Tuning a minibinder against DNA-3-methyladenine glycosylase II

Our target was DNA-3-methyladenine glycosylase II from Coriobacteriia, a member of an enzyme family that removes alkylated bases from DNA. The site was a largely helical surface of aromatic and aliphatic side chains, interspersed with charged ones.

The target sequence, possibly a single domain of the protein, was: MKYIGDLEYSRPESAFHSLAHSIIEQMLSMKAGRAIESRLRELCDGDYTPECIAGIPAENIKSCGMSFRKVQSLKTLAEYALANDLESLAELPDEDVYKTLVQLPGIGKWTCDMFLLFYLGRPDILPVEDGALRQAFEWLYGAPIVSKEVQAVVCSLWRPYSSTAVRYLYRALNTGLVKEFAQPEMLWS

The starting binder, 67 residues long, was: EETEEELFEDAKAMIKRAQDLLEAEEEEDEDDDDDDSEPAGSIIKYLARRFVNFFEYFLREMEEEDD

Modelled complex:
Amino acid sequence: MKYIGDLEYSRPESAFHSLAHSIIEQMLSMKAGRAIESRLRELCDGDYTPECIAGIPAENIKSCGMSFRKVQSLKTLAEYALANDLESLAELPDEDVYKTLVQLPGIGKWTCDMFLLFYLGRPDILPVEDGALRQAFEWLYGAPIVSKEVQAVVCSLWRPYSSTAVRYLYRALNTGLVKEFAQPEMLWS
Amino acid sequence: EETEEELFEDAKAMIKRAQDLLEAEEEEDEDDDDDDSEPAGSIIKYLARRFVNFFEYFLREMEEEDD
């Protein structure tokens, strides 16, 4: 994943880790999220498994630096993972993955999009809630991705390859093009 | 499994669709002769041109031979 994963988007080691990582990182900088996740790994003797998260008192997980709401979300995910094979989500179409995961507290569309895009490798994911995508999109197009009119046109250009388009925009961020070039025309002029 | 080859082929397919859209819009604009502001048509041309330019930048970088 060197072209896409030079930032924090390398493929997680399991479905549980992918979803837990996204819960931990909600509304945080990557640096803050990494620090919390590192402390959680230490608390779980190097690897935060479903068994560890379900078994450790909530106060101990909270002391890693996450909100009480995130602790509850992680514990519910861990309990779900102990009762269900999260890896079997790979066999479902995207719509059914969304339906299954959003039933879990603290898991919304953004977390599902990250899971589908980076863990399951689905080809046509457009994570409009993602801050990095919004930044790169606005840099490239001079318009916010949340505009329904803009989305309709962009989707007609990108489908069924939306994940590839998103990965190239992340590459522009990862390689520093977005910060280095105030106007993207500078790349092709 | 997202190999660099798969990303490359996907990007080429998207560029071709955008170019076909641009060609179709140019022909219809010339024949339409309606004074209505066509924000969707104008937006389509703008977004398609920027999309083509952006992805051609990365395709050029990938097509360069490395020893």
């Amino acid at each position: 994943m060197k072209y896409i994963g030079d930032l924090e988007y390398s493929r997680p080691e399991s479905a549980f880790h992918s979803l837990a990582h996204s819960i931990i990182e909600q509304m945080l900088s990557m640096k803050a999220g990494r620090a919390i996740e590192s402390r959680l790994r230490e608390l779980c003797d190097g690897d935060y498994t479903p068994e560890c998260i379900a078994g450790i008192p909530a106060e101990n997980i909270k002391s890693c630096g996450m909100s009480f709401r995130k602790v509850q979300s992680l514990k519910t995910l861990a309990e779900y993972a102990l009762a269900n094979d999260l890896e079997s989500l790979a066999e479902l179409p995207d719509e059914d993955v969304y339906k299954t995961l959003v039933q879990l507290p603290g898991i919304g569309k953004w977390t599902c999009d990250m899971f589908l895009l980076f863990y399951l490798g689905r080809p046509d994911i457009l994570p409009v809630e993602d801050g990095a995508l919004r930044q790169a999109f606005e840099w490239l197009y001079g318009a916010p991705i949340v505009s329904k009119e803009v989305q309709a046109v962009v989707c007609s250009l990108w489908r069924p390859y939306s994940s590839t388009a998103v990965r190239y925009l992340y590459r522009a961020l990862n390689t520093g093009l977005v910060k280095e070039f105030a106007q993207p025309e500078m790349l092709w002029s | 499994e997202e190999t660099e080859e798969e990303l490359f082929e996907d990007a080429k397919a998207m560029i071709k669709r955008a170019q076909d859209l641009l060609e179709a819009e140019e022909e219809e604009d010339e024949d339409d002769d309606d004074d209505d502001s066509e924000p969707a048509g104008s937006i389509i041309k703008y977004l398609a041109r920027r999309f083509v330019n952006f992805f051609e930048y990365f395709l050029r970088e990938m097509e360069e031979e490395d020893d």

All the structures and outcomes here were predicted by a model, and none was verified by measurement.

The binder laid two helices against the site. The first ran past the target's Y161, T164 and R167, and the second covered its Y141, V153, Y168 and W188. Residues numbered above 100 belong to the target, and the rest to the binder unless I say otherwise. Each trial was built on, and compared with, the best design so far, which I will call the template.

Trial 1 combined E2K, A48G and N53R. E2, in the opening loop, formed a salt bridge with R167, while on the second helix A48 rested on L157 and N53 on W188. The variant was predicted to bind about as well as the template, which was kept. The salt bridge disappeared, K2 and G48 only grazed the target, and R53 stayed on W188. Unless the effects cancelled, that bridge mattered little.

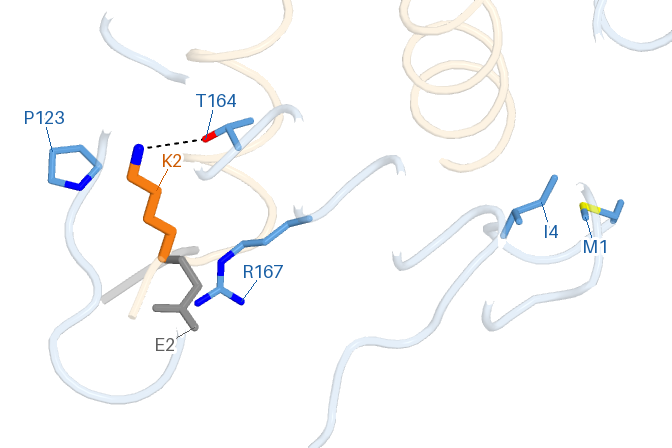
E2K near the target's P123, T164 and R167, with the old side chain in gray, the new in orange and target residues in blue. These views use one predicted model apiece and draw its polar contacts as dashes; a bond that most other predictions lack is treated as absent in the text.

Trial 2 made the single replacement N53H, at the position facing W188. This likely left binding neither tighter nor looser, and the template stood. Histidine lay against the same tryptophan, and F58 picked up a contact with the target's I4. A ring at position 53 apparently offered no advantage over an amide.

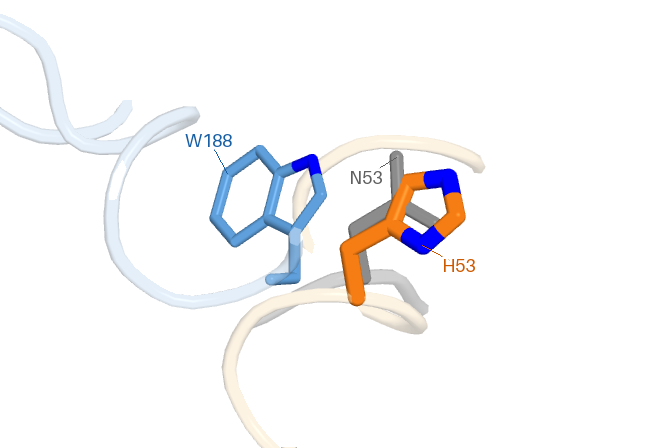
N53H beside the target's W188.

Trial 3 brought together M14W, N53I and M62G. M14, on the first helix, nestled among W158, Y161, T164 and A165. N53 touched W188, and M62, late in the second helix, had no steady partner. Binding probably deteriorated, and the replacements were dropped. The model could not place this binder reliably, leaving no new contacts to inspect. Tryptophan may have been too bulky for the methionine's niche, though glycine could also have weakened the second helix.

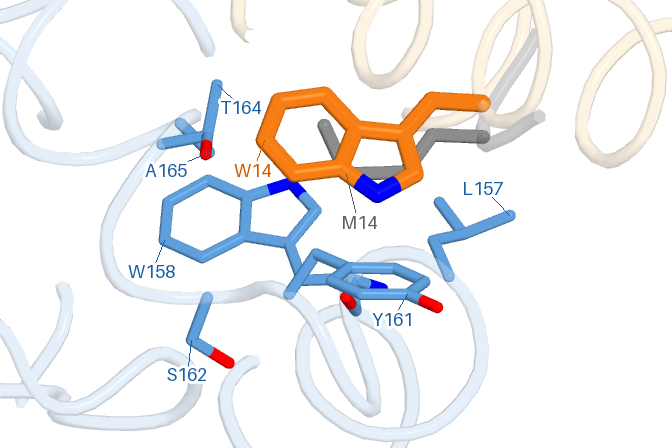
M14W among the target's W158, Y161, T164 and A165.

Trial 4 was F58M, on the second helix, where phenylalanine touched Y168, R171, A172 and L177. The prediction placed it above the template, and it became the new one. Methionine kept only Y168 and R171, so the contacts alone did not explain the gain. Perhaps a flexible chain settled there more comfortably than a rigid ring.

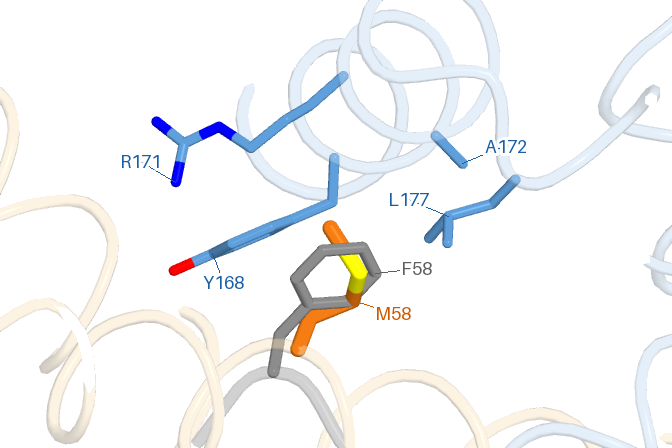
F58M with the target's Y168, R171, A172 and L177.

Trial 5 paired M14Y with L47V. M14 occupied its niche by W158 and Y161, and L47, on the second helix, lay against Y141, V150 and V153. Predicted affinity went down, and neither replacement was kept. Tyrosine added hydrogen bonds to the backbone of Y161 and A165, but valine fell short of V150. Elsewhere, A13 lost Y161, A48 lost L157, and R17 shifted from S156 to L157. The larger ring may have nudged the binder aside, or the shorter valine may have left a gap. Either way, new hydrogen bonds did not guarantee a better design.

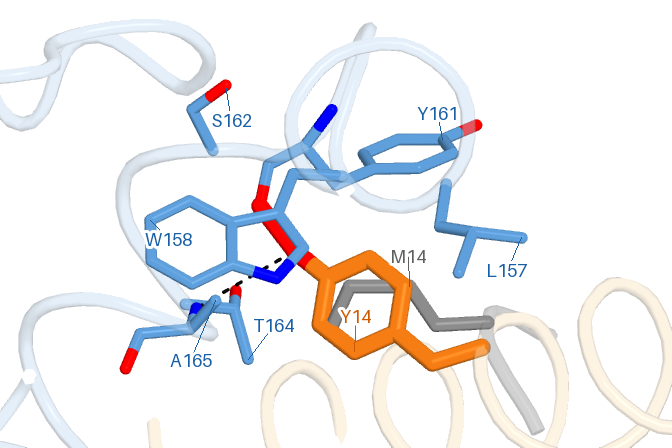
M14Y among the target's W158, Y161, T164 and A165.

Trial 6 made D10N and A13M on the first helix. Both original residues touched Y161, and D10 also lay against T164 and hydrogen-bonded to it. The computed change in binding was an increase, and both replacements entered the template. The partners stayed the same, hydrogen bond included. A neutral amide may be cheaper to bury than a carboxylate, and methionine may cover more of the tyrosine ring, but their contributions were not separated.

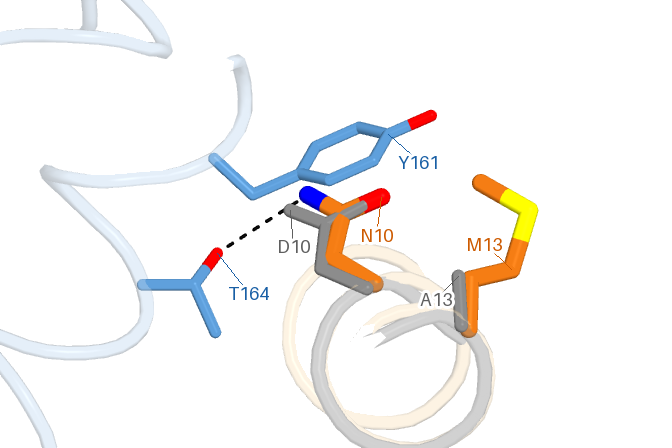
D10N and A13M beside the target's Y161 and T164.

Trial 7 changed two neighbours, with L47M and A48G. In this template, L47 touched Y141 and V153, and A48 touched L157. The modelled interface bound better, and the pair was carried forward. M47 reached V150 as well, G48 only brushed L157, and Y46 gained a hydrogen bond to the backbone of Y141. A longer chain at 47 plausibly suited this hydrophobic patch, which would fit the earlier valine result, although glycine may also have helped the helix settle.

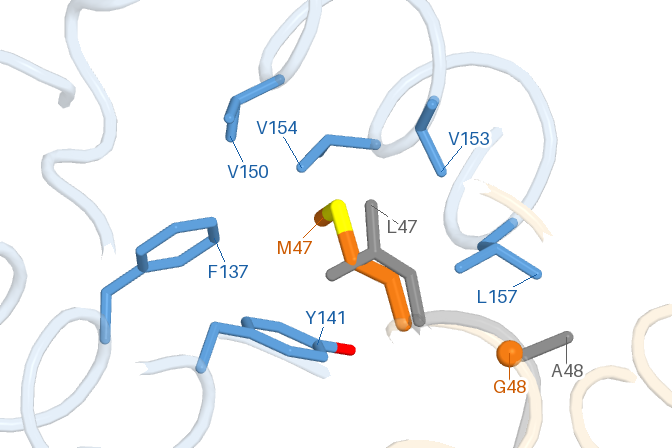
L47M and A48G with the target's Y141, V150, V153 and L157.

Trial 8 combined L21F and Y46H. L21, on the first helix, touched L157, while Y46 leaned on Y141 and bonded to its backbone. Together they likely made a looser binder, and were set aside. F21 contacted both S156 and L157, but H46 lost the hydrogen bond and hardly met Y141. Histidine was probably too short to do the tyrosine's job, though crowding at 21 could not be excluded.

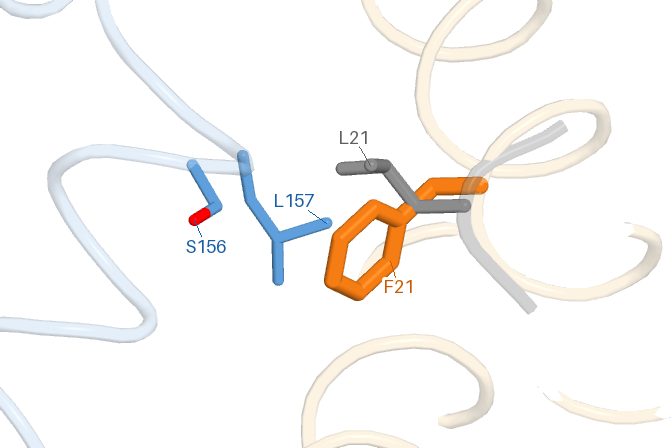
L21F beside the target's S156 and L157.

Trial 9 made E4K and L59F. E4, early in the first helix, formed a salt bridge with R171, and L59, on the second, touched Y168. Predicted binding deteriorated sharply, so the template stayed. K4 paired with the target's E8 instead, and E65 took over R171. The binder's L7 left Y168 and met the target's own L7, while F59 remained on Y168. The reversed charge may have pulled the first helix out of place, or the larger ring may have crowded Y168.

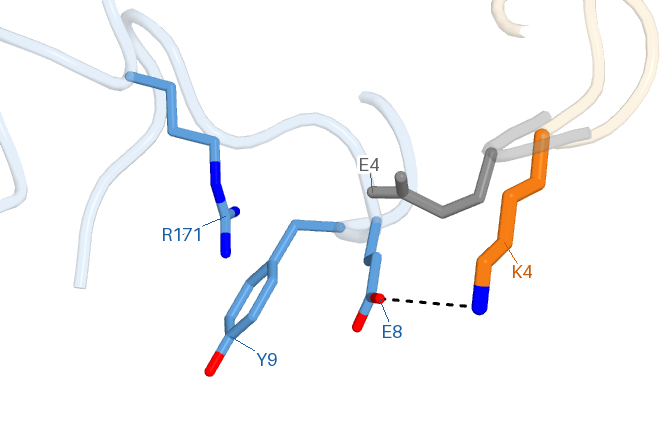
E4K with the target's E8, Y9 and R171.

Trial 10 introduced M14R, Y46R and E65F. M14 sat against W158, Y161 and T164, Y46 held Y141, and E65, at the end of the second helix, had no consistent contact. The prediction put this variant far below the template, and it was discarded. No dependable binding arrangement emerged. Burying a charge in the largely nonpolar niche at 14 was a plausible cause, but the other replacements could have contributed.

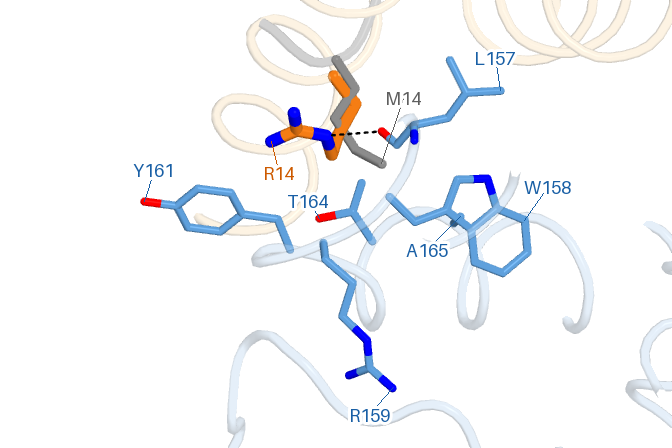
M14R among the target's W158, Y161, T164 and A165.

Trial 11 was F51R alone, midway along the second helix, where phenylalanine pressed against L157 and W158. Predicted affinity fell steeply, and the template was retained. The model no longer found a convincing position for the binder. Here one replacement was responsible, most likely because arginine would have to give up its water among hydrophobic neighbours.

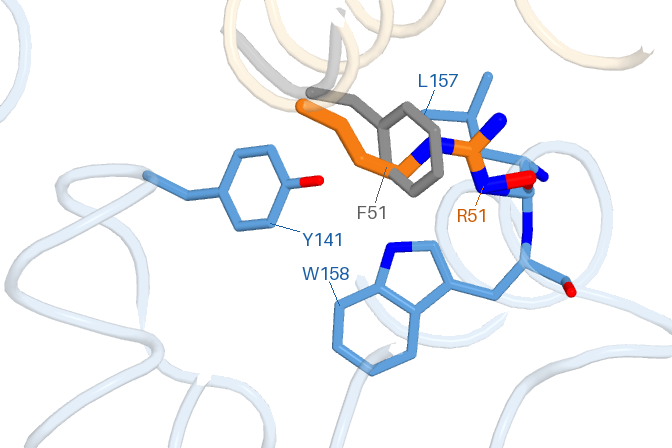
F51R with the target's Y141, L157 and W158.

Trial 12 combined M13V, F54R and L59N. M13 touched Y161, L59 touched Y168, and F54 was surrounded by W139, L140, Y168, L169 and A172. The computed change was a large decrease in binding, and nothing was kept. Again the binder's placement was uncertain. I would suspect the charge in F54's hydrophobic pocket first, although the other two replacements also removed nonpolar surface.

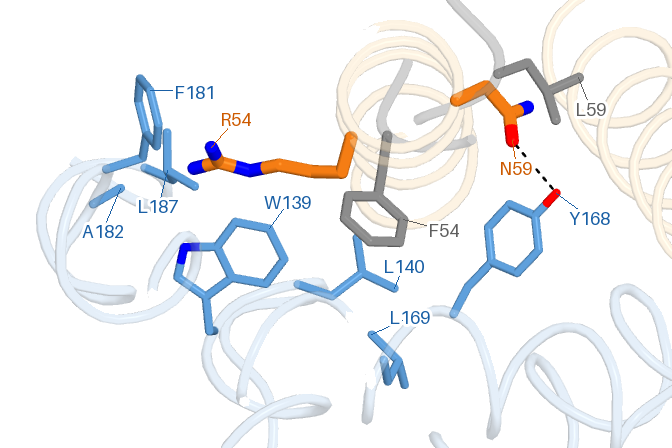
F54R and L59N with the target's W139, L140, Y168 and L169.

Trial 13 made S37K, I43L and F51L. S37, in the connecting loop, had no steady partner. On the second helix, I43 skimmed E149, V150 and V153, and F51 touched L157 and W158. The interface was predicted to bind better, and all three joined the template. L43 now rested fully on the residues isoleucine had skimmed, L51 kept L157, and K37 stayed free. R17 also regained its hydrogen bond to the backbone of S156, and R50 settled against L140. Leucine's different branching may have improved the fit at 43, though no replacement was isolated. Set beside F51R, this suggested that position 51 needed hydrophobic character more than a ring.

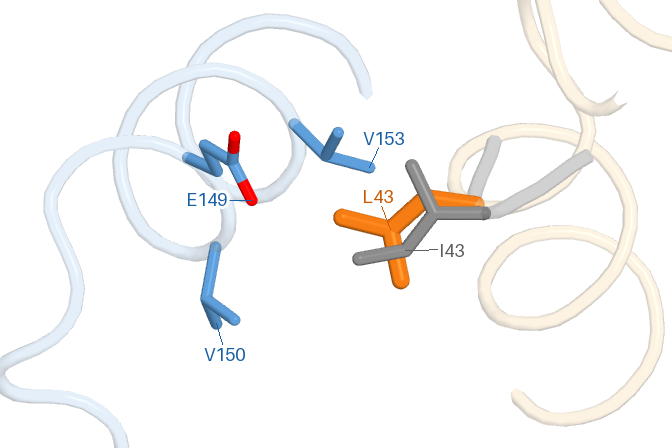
I43L beside the target's E149, V150 and V153.

Trial 14 paired L7Y with N10F on the first helix. L7 touched T164, R167 and Y168, and N10 touched Y161 and hydrogen-bonded to T164. The binder was likely neither tighter nor looser, so the template stood. Y7 gave up Y168 but hydrogen-bonded to R167, which lost its salt bridge with E2. F10 stayed against Y161 and T164 without the hydrogen bond. These and other gains and losses seemed to balance.

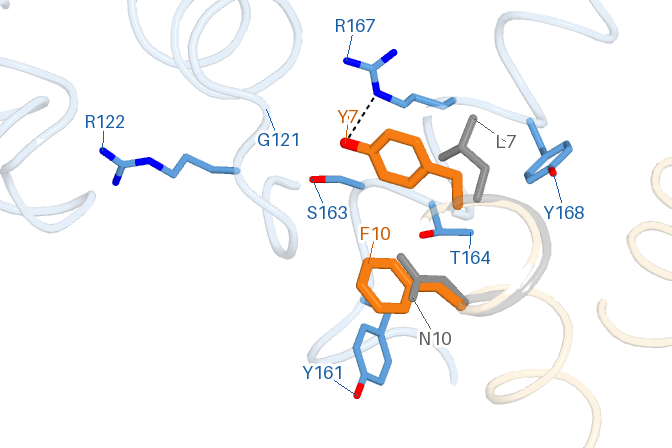
L7Y and N10F with the target's Y161, T164, R167 and Y168.

Trial 15 made E4R and N53K, at the residues meeting R171 and W188 respectively. Binding probably persisted about unchanged, and neither was adopted. K53 stayed on W188 and R4 found no lasting partner, while E65 bridged to R171 and M62 moved against it, perhaps in compensation. A positive charge at 4 could therefore be tolerated, so losing E4's bridge was unlikely to explain trial 9 by itself.

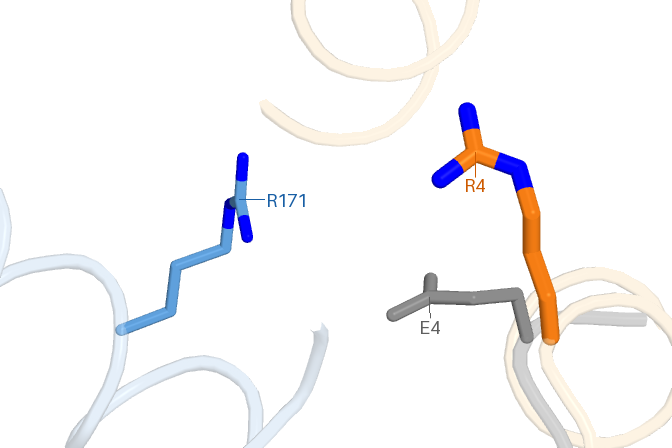
E4R near the target's R171.

Trial 16 combined I44T and N53H on the second helix, where I44 touched V153 and N53 touched W188. The prediction placed the variant about level with the template, which remained. T44 only grazed V153, and H53 kept W188. The contact at 44 apparently contributed little.

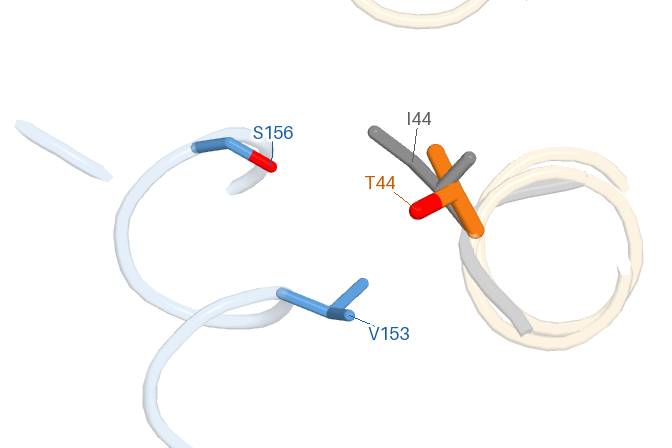
I44T beside the target's V153 and S156.

The best design overall was therefore the one from trial 13, carrying D10N, A13M, S37K, I43L, L47M, A48G, F51L and F58M. It was predicted to bind far better than the starting design, and its interface was modelled with confidence.

Its sequence was: EETEEELFENAKMMIKRAQDLLEAEEEEDEDDDDDDKEPAGSLIKYMGRRLVNFFEYMLREMEEEDD

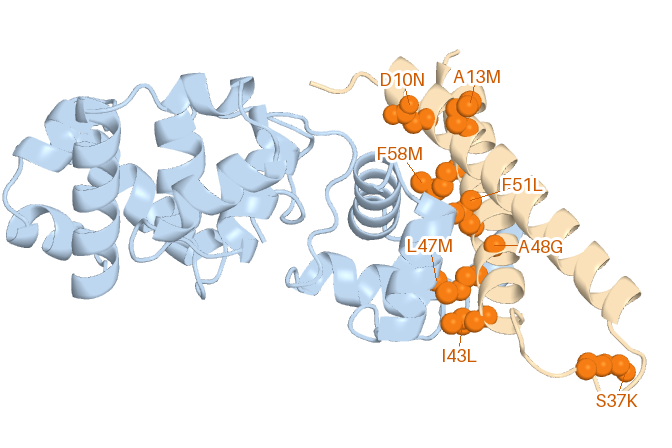
The whole final complex, with the target in pale blue, the binder in pale orange and side chains that differ from the start as orange spheres.

So what did this target want from a binder? The predictions favored a well-fitted hydrophobic face across both helices. On the first, that meant methionine at 14, in the niche by W158 and Y161, with asparagine at 10 and methionine at 13 alongside. On the second, it meant leucine at 43 and methionine at 47 over V150 and V153, accompanied by glycine at 48, a nonpolar residue at 51 against L157, phenylalanine in the pocket at 54, and methionine at 58 beside Y168. Tyrosine at 46 and arginines at 17 and 50 supplied hydrogen bonds to the target's backbone, though those arginines were never varied.

Position 53 accepted several polar side chains, and the salt bridges from 2 and 4 each appeared dispensable. The predictions argued most directly against arginine at 51 and, with the caution owed to combined replacements, against charge at 14 or 54, large rings at 14, and giving up the tyrosine at 46.